# A nanobody against a bacterial lipoyl-binding domain

A proline sits in a loop of this target, a bacterial lipoyl-binding domain-containing protein, offering a small, rigid, nonpolar surface beside a glutamine. The site also includes a leucine-containing hydrophobic patch and an adjacent glutamate and arginine. The binder is a 119-residue nanobody. All structures and outcomes here are computed predictions, and none has been checked by experiment.

Target sequence: MGTGTVVAPMPGKVLAVLVAPGERVAIGQPLVVLEAMKMESTLTADVAGSVRTVGAVAGATVAGGDVLVEITPDGSENS

Starting nanobody: QVQLVESGGGLVQAGGSLRLSCAASGYTGSVNLMGWYRQAPGKERELVAGIYLEYGLAYYADSVKGRFTISRDNAKNTVYLQMNSLKPEDTAVYYCAARRYGRAEFQYWGQGTQVTVSS

Predicted complex (target, then binder):
């Protein structure tokens, strides 16, 4: 099960940030495009919910483990 | 303001295909995400597919993965939903939706197009 915390799996450069705080997202929805080792990886939502924070900035470099997006999962407040 | 007009719905036999179109007009410059939702009688509206217009990155509900493909033509401000291997449970009103960057929910909705899949 997903946690709503989406981290960089390795060091890389953020190519695109596709979401903003407050947006609702579905499981599998693209959030951030990261370039690592000359390859593009698309990081996707692991839960449905609302974006709480976006730590990723387009053009910036990140380290592995850096938190790029935090999602408040649906249902965390209601059941 | 953005107006969305769906077309392409209809009646089709199970196993068949339909292609839906959604043309967007108005002030579309900051619309970054378009998609399709559907609502069957007695059920809540559910996501079918979405696509980020600039990057062409698509995502799908599990129930339609492998059968439906969303695509876009930015020159025409239009998105398409190719629906293959249709099943009776795909029967619903299909709504095109659009969202500007930064907004919590999809802001703009079409009036819907009926898709009916007969067994």
């Amino acid at each position: 099960m997903g946690t709503g915390t989406v981290v960089a799996p390795m060091p890389g450069k953020v190519l695109a940030v596709l979401v903003a705080p407050g947006e609702r997202v579905a499981i599998g929805q693209p959030l951030v495009v990261l370039e690592a080792m000359k390859m593009e990886s698309t990081l996707t939502a692991d839960v449905a919910g609302s974006v709480r924070t976006v730590g990723a900035v387009a053009g910036a470099t990140v380290a592995g483990g850096d938190v790029l997006v935090e999602i408040t999962p649906d249902g965390s407040e209601n059941s | 303001q953005v107006q969305l007009v769906e077309s392409g719905g209809g009646l089709v036999q199970a196993g068949g295909s339909l292609r839906l179109s959604c043309a967007a007009s108005g002030y579309t410059g900051s619309v970054n995400l378009m998609g399709w939702y559907r609502q069957a009688p007695g059920k809540e509206r559910e996501l079918v597919a979405g696509i980020y217009l600039e990057y062409g990155l698509a995502y799908y509900a599990d129930s339609v993965k492998g059968r439906f493909t969303i695509s876009r033509d930015n020159a025409k401000n239009t998105v398409y939903l190719q629906m293959n291997s249709l099943k009776p449970e795909d029967t619903a009103v299909y709504y095109c939706a659009a969202r500007r960057y930064g907004r919590a929910e999809f802001q703009y909705w079409g009036q819907g197009t009926q898709v009916t899949v007969s067994s």

Numbering runs sequentially along each chain, without an antibody scheme. Initially, the nanobody's CDR2 covers the target's Ala16, Leu18, Gln29 and Pro30, while CDR3 meets Val19, Ala20, Glu23 and Arg24. Every substitution is made in the nanobody and judged against the baseline, the best design so far.

## Round 1

Changing tyrosine 55 to phenylalanine and arginine 103 to proline causes a large predicted loss. Tyr55 in CDR2 lay against the target's Ala16 and Leu18, while Arg103 in CDR3 only grazed its Glu23. The variant cannot be placed reliably. Either the missing hydroxyl or proline's constraint on the loop could be responsible.

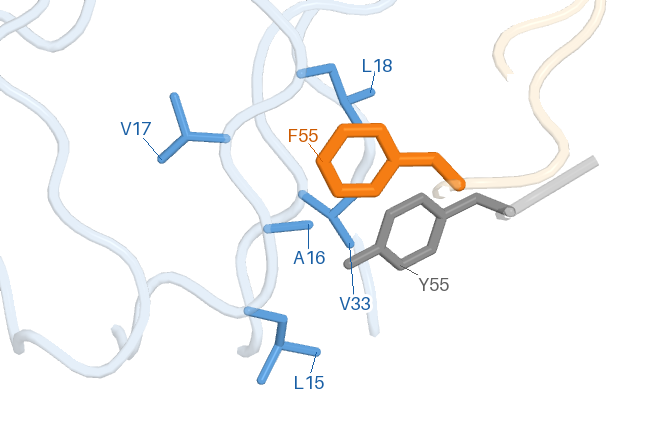
Tyrosine 55 to phenylalanine, overlaid on the earlier pose near target Ala16 and Leu18, with the old side chain gray, the new one orange and target residues blue. Each close-up shows one of several predicted models, with close polar atoms joined by dashes; the discussion ignores those that don't recur across predictions.

## Round 2

With leucine 57 to phenylalanine and tyrosine 59 to threonine, predicted affinity falls sharply. Both original CDR2 residues rested on the target's Pro30, and Tyr59 also hydrogen-bonded to its Gln29. No dependable pose emerges. Threonine may lack the reach, or phenylalanine may crowd the proline; the effects cannot be separated.

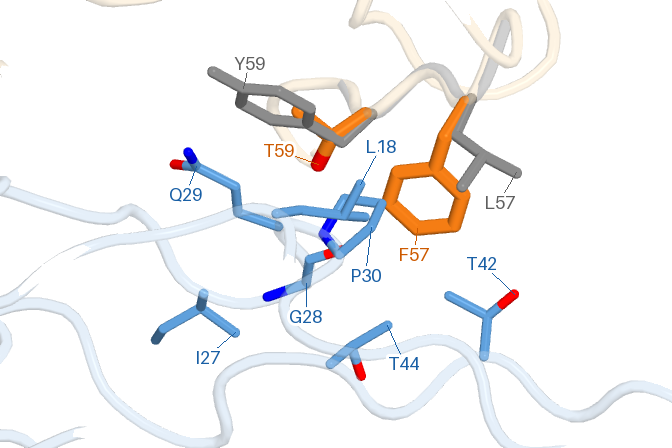
Leucine 57 to phenylalanine and tyrosine 59 to threonine, overlaid on the earlier pose near target Gln29 and Pro30.

## Round 3

Tyrosine 101 to alanine is predicted to be harmful. The CDR3 ring covered the target's Val19 and Ala20, whereas alanine makes no consistent contact. The nanobody's Arg99 stops packing against target Glu23, and the backbone hydrogen bonds of its Gly102 and Ala104 disappear. Although its Tyr52 gains a bond to the target's Leu18 backbone, CDR3 appears to loosen.

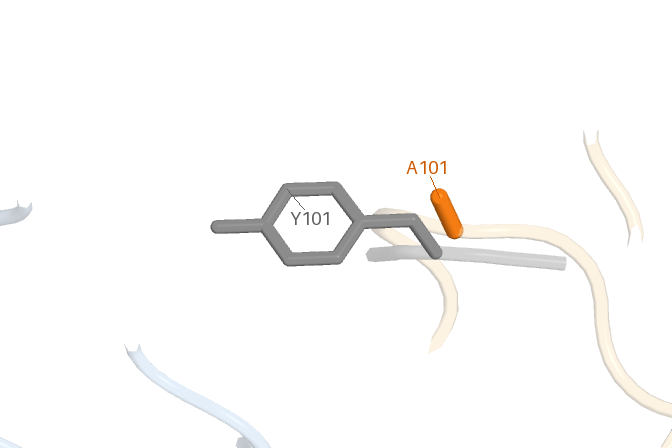
Tyrosine 101 to alanine, with the old binder overlaid on the new pose and no target residue close enough to draw.

## Round 4

Alanine 58 to tryptophan is far inferior by the score. This CDR2 alanine only brushed the target's Pro30, yet the variant's placement becomes uncertain. The lost contact seems too small to explain this; the bulky indole may disturb the neighboring nanobody residues.

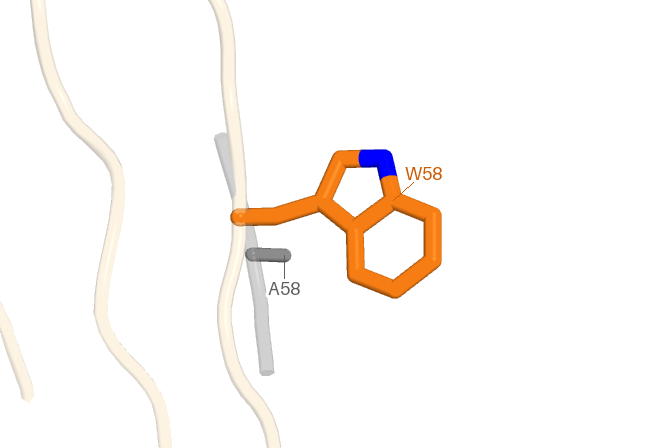
Alanine 58 to tryptophan, with no target residue close enough to draw.

## Round 5

Predicted affinity decreases greatly with asparagine 32 to tyrosine and tyrosine 59 to alanine. Asn32 in CDR1 had marginal contact with the target's Leu18, while Tyr59 engaged its Gln29 and Pro30. The model finds no convincing complex. Losing the ring at 59 is a plausible cause, but so is the added bulk at 32.

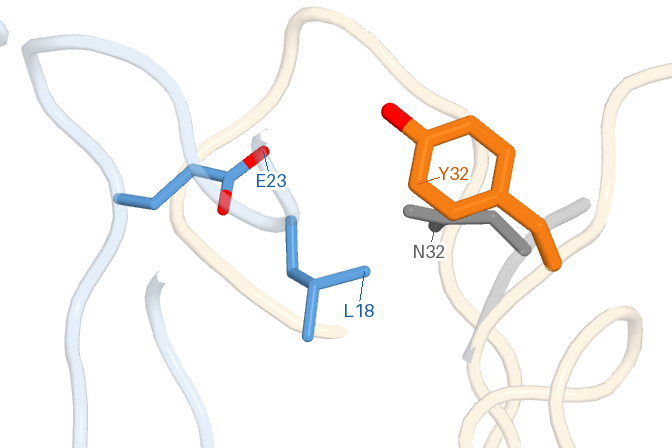
Asparagine 32 to tyrosine, overlaid on the earlier pose near target Leu18 and Glu23.

## Round 6

Tyrosine 52 to leucine brings a large predicted loss. This CDR2 tyrosine lay against the target's Leu18, Gln29 and Pro30, and hydrogen-bonded to Gln29 and the Pro30 backbone. The variant has no trustworthy pose. Leucine keeps the hydrophobic character but lacks both ring and hydroxyl, suggesting that nonpolar bulk alone is insufficient here.

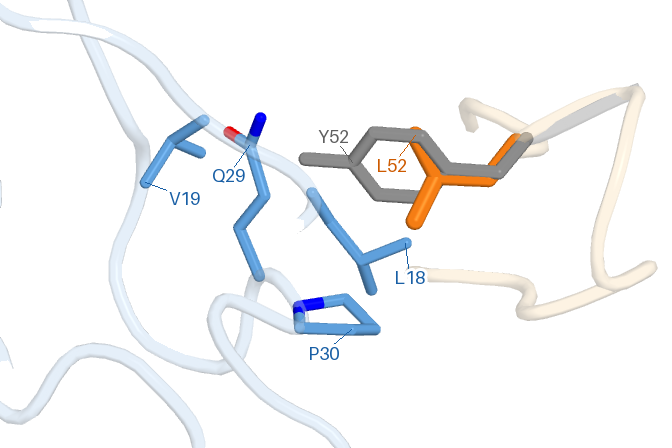
Tyrosine 52 to leucine, overlaid on the earlier pose near target Leu18, Gln29 and Pro30.

## Round 7

Predicted affinity falls with glycine 102 to leucine. The CDR3 glycine's backbone hydrogen-bonded to the target's Glu23; leucine merely skims its Val17 and Ala20. The nanobody's Tyr52, Arg99 and Tyr101 each lose some packing, despite new contacts from Tyr52 to the target's Leu18 backbone and from Tyr55 to its Val33. Glycine probably permits a loop shape that leucine disfavors.

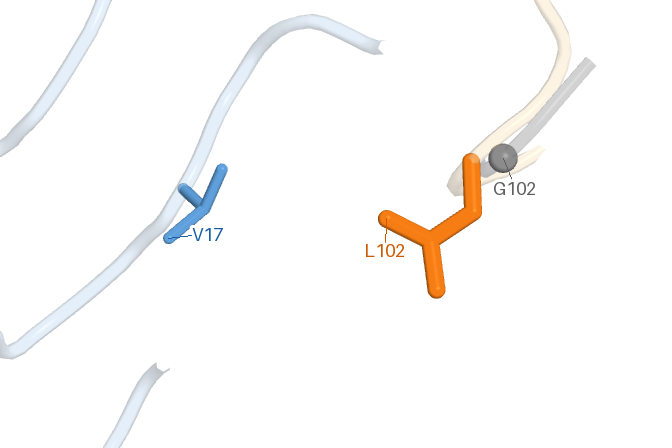
Glycine 102 to leucine near target Val17, with the old binder overlaid on the new pose.

## Round 8

Together, tyrosine 59 to tryptophan and arginine 103 to lysine are predicted to be helpful. Tryptophan gives up the hydrogen bond to the target's Gln29 but spreads over Gly28 as well as Gln29 and Pro30. Lysine, like arginine, hardly reaches target Glu23. The broader ring may suit this loop, though the pair does not isolate its effect. Both substitutions enter the baseline.

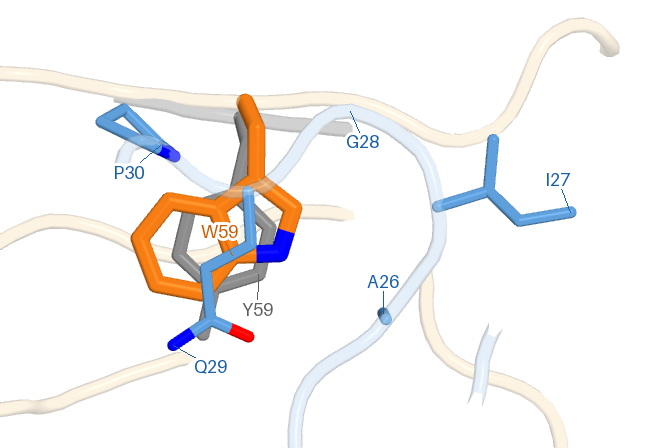
Tyrosine 59 to tryptophan beside target Gly28, Gln29 and Pro30.

## Round 9

Predicted affinity rises with arginine 99 to lysine. In CDR3, arginine formed a salt bridge with the target's Glu23, packed against it and hydrogen-bonded to the Arg24 backbone. Lysine retains only the salt bridge, so the contacts do not explain the gain. Its slimmer charged end may be easier to accommodate. Lys99 is carried forward.

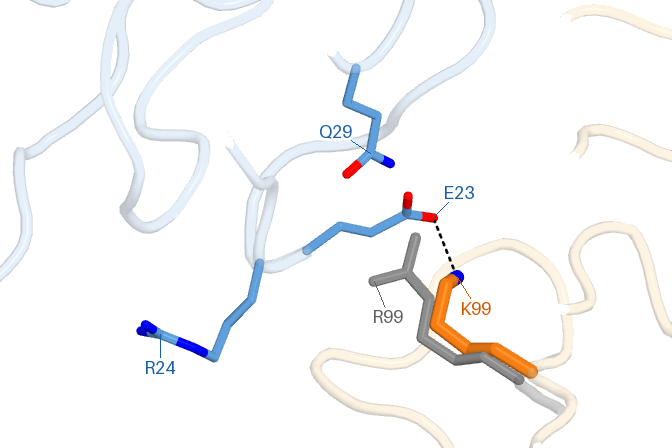
Arginine 99 to lysine near target Glu23 and Arg24.

## Round 10

Tyrosine 52 to isoleucine is predicted to be very harmful. Isoleucine touches the target's Leu18 but loses Gln29 and Pro30, hydrogen bonds included. The nanobody's Tyr55 leaves Leu18, its Tyr101 trades target Ala20 for Leu18, and its Gly102 loses the bond to target Glu23. A short aliphatic group apparently cannot span the site as tyrosine does.

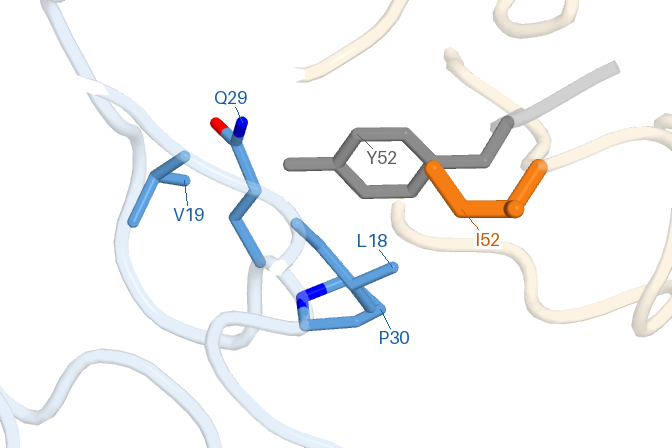
Tyrosine 52 to isoleucine near target Leu18, Gln29 and Pro30.

## Round 11

Reverting lysine 103 to arginine is predicted to be harmless, with no real gain either. Both side chains make only glancing contact with the target's Glu23. This hints that tryptophan drove round 8, although position 99 has changed since then. The baseline keeps Lys103.

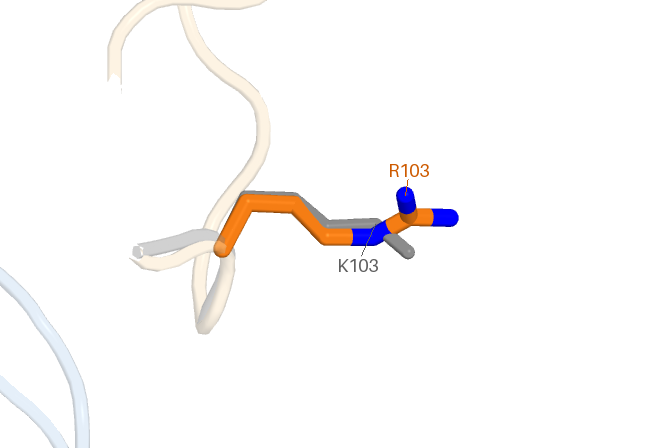
Lysine 103 to arginine, with no target residue close enough to draw.

## Round 12

Tyrosine 101 to alanine, tried on the current baseline, leaves predicted affinity about the same. Contact with the target's Val19 and Ala20 gives way to a faint touch on Glu23. Unlike in round 3, the other CDR3 contacts survive, so the ring's value seems to depend on the surrounding sequence. Tyr101 stays.

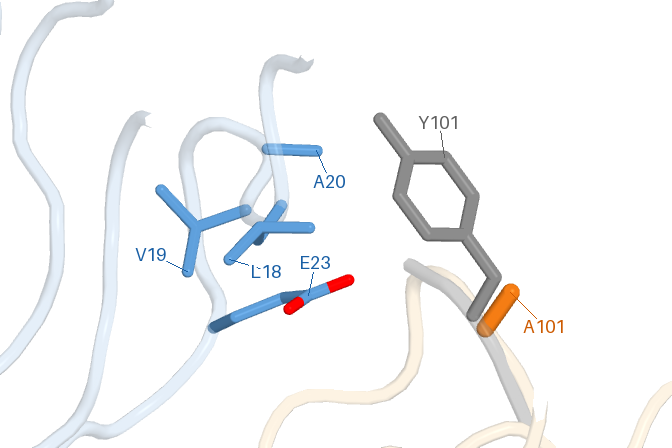
Tyrosine 101 to alanine near target Val19, Ala20 and Glu23.

## Round 13

The combination of asparagine 32 to glutamate and tyrosine 52 to valine is inferior by the score. Glutamate loses asparagine's slight contact with the target's Leu18. Valine reaches Leu18 and Pro30, but without tyrosine's hydrogen bonds or Gln29 contact.

Other nanobody contacts shift: Tyr55 exchanges target Leu18 for Val33, Leu57 gains Thr42, Trp59 loses Gly28, and Tyr101 exchanges Ala20 for Leu18. The pair does not reveal why this loss is milder than with isoleucine.

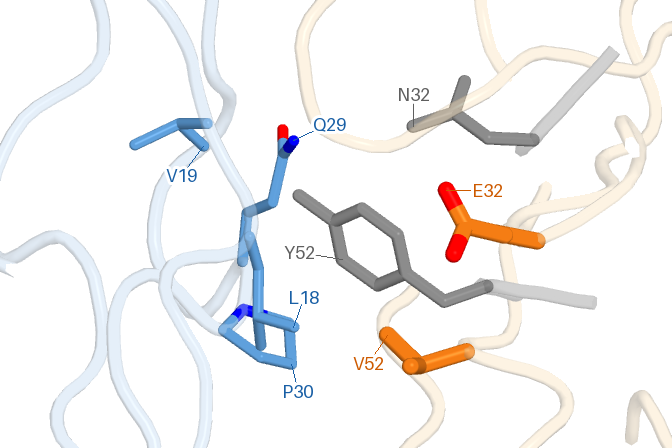
Tyrosine 52 to valine and asparagine 32 to glutamate near target Leu18, Gln29 and Pro30.

## Round 14

Predicted affinity falls steeply with tryptophan 59 to valine and tyrosine 101 to isoleucine. The rings covered the target's Gly28 to Pro30 and its Val19 and Ala20, respectively, and no reliable arrangement remains. Since this baseline tolerates alanine at 101, suspicion rests more on position 59, though branched isoleucine could cause its own trouble.

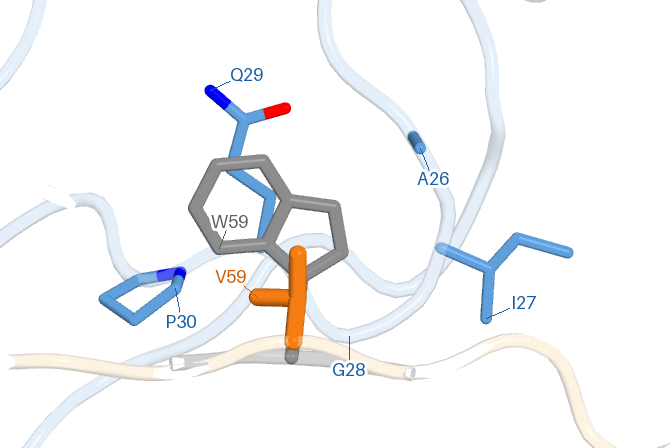
Tryptophan 59 to valine, overlaid on the earlier pose near target Gly28, Gln29 and Pro30.

## Round 15

A large predicted loss follows from leucine 33 to tyrosine. This CDR1 leucine scarcely met the target's Gln29, and the variant cannot be positioned with confidence. That contact explains little, but a larger ring might crowd the nanobody's own binding residues.

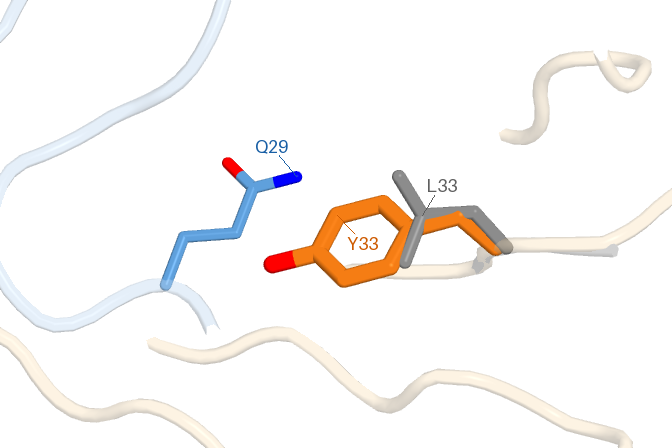
Leucine 33 to tyrosine, overlaid on the earlier pose near target Gln29.

## Round 16

Returning tryptophan 59 to tyrosine yields a predicted gain. Tyrosine keeps the coverage of the target's Gly28, Gln29 and Pro30 and restores the hydrogen bond to Gln29. The nanobody's Tyr101 also gains contact with target Leu18 and a bond to the Val19 backbone. These additions may account for the gain, and they caution against reading round 8 as a general preference for tryptophan. Tyr59 joins both lysines in the baseline.

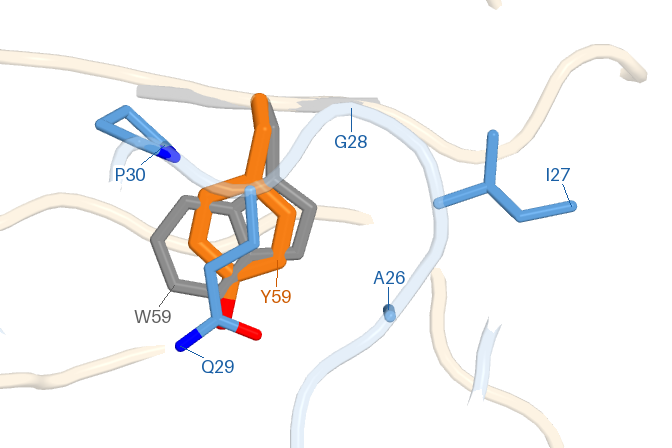
Tryptophan 59 to tyrosine beside target Gly28, Gln29 and Pro30.

## Round 17

Alanine 58 to threonine with lysine 99 to glutamine is far inferior by the score. Alanine lay at the fringe of the target's Pro30, and lysine paired with its Glu23. The binding mode becomes uncertain. Neutral glutamine cannot form the salt bridge, but position 58 has already proved sensitive, so either may contribute.

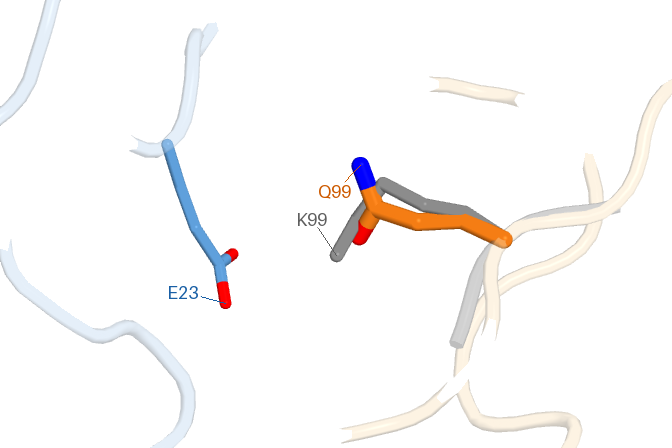
Lysine 99 to glutamine, overlaid on the earlier pose near target Glu23.

## Round 18

With leucine 57 to arginine, predicted affinity decreases sharply. Leucine sat against the target's Pro30, and the variant yields no credible pose. A long, charged side chain is probably a poor partner for this small nonpolar surface.

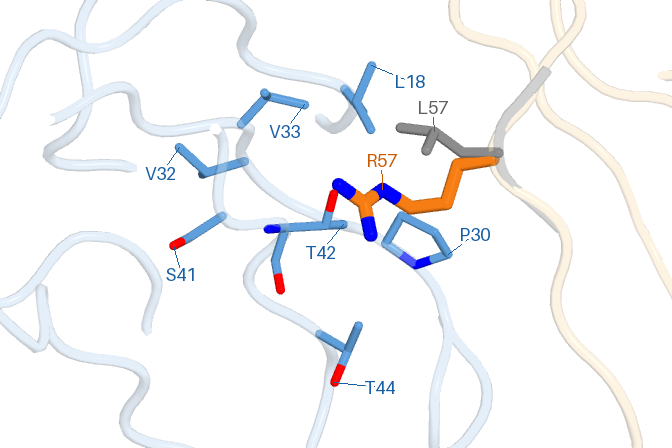
Leucine 57 to arginine, overlaid on the earlier pose near target Leu18, Pro30 and Thr42.

## Round 19

Tyrosine 52 to phenylalanine and glycine 102 to proline produce a large predicted loss. Phenylalanine lacks the hydroxyl for hydrogen bonding to the target's Gln29 and Pro30 backbone. Proline lacks the amide hydrogen that glycine could donate to target Glu23, and it stiffens the loop. No well-defined complex results, and either change could be the cause.

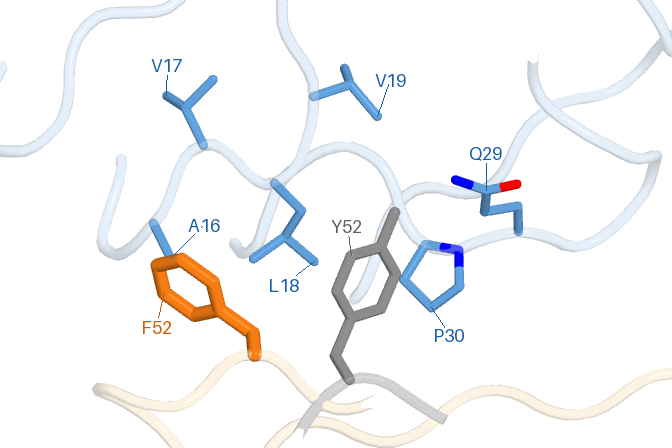
Tyrosine 52 to phenylalanine near target Leu18, Gln29 and Pro30.

## What this target wants

The best design comes from round 16. It has a confidently modelled interface and is far superior to the start by the score, yet differs only by arginine 99 to lysine and arginine 103 to lysine.

Final nanobody: QVQLVESGGGLVQAGGSLRLSCAASGYTGSVNLMGWYRQAPGKERELVAGIYLEYGLAYYADSVKGRFTISRDNAKNTVYLQMNSLKPEDTAVYYCAAKRYGKAEFQYWGQGTQVTVSS

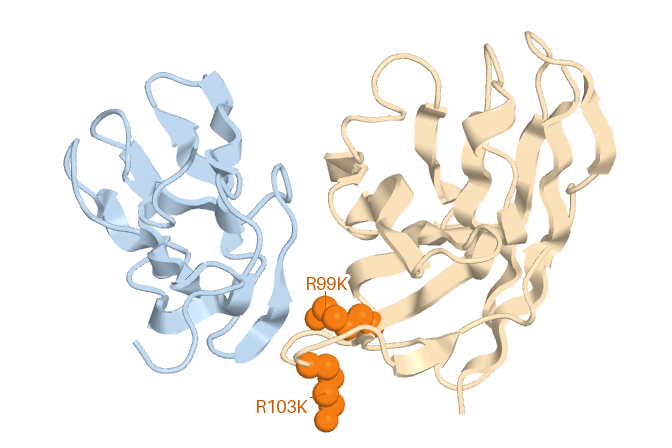
The final complex, with the target pale blue, the nanobody pale orange and the substituted side chains at 99 and 103 as orange spheres.

In CDR2, the predictions favor side chains that combine nonpolar surface with hydrogen bonding around the target's Leu18, Gln29 and Pro30. That means tyrosine at nanobody position 52 and an aromatic ring at 59, preferably tyrosine in the final context. Nonpolar Leu57 completes the cover of the proline. The nanobody's Tyr55 covers target Ala16 and Leu18, though it is never varied alone.

In CDR3, they favor lysine over arginine at 99, opposite the target's Glu23, and glycine at 102 for its backbone bond to the same residue. The nanobody's Ala104 and Glu105 engage target Arg24 but are untested. Its Tyr101 adds contacts whose value depends on context, and 103 accepts lysine or arginine.

The predictions argue against aliphatic replacements at 52, arginine at 57, leucine at 102, and large rings at 33 or 58, even though those two positions hardly touch the target. Small residues at 59, a neutral residue at 99 and prolines in CDR3 also look risky, but that evidence comes only from paired substitutions.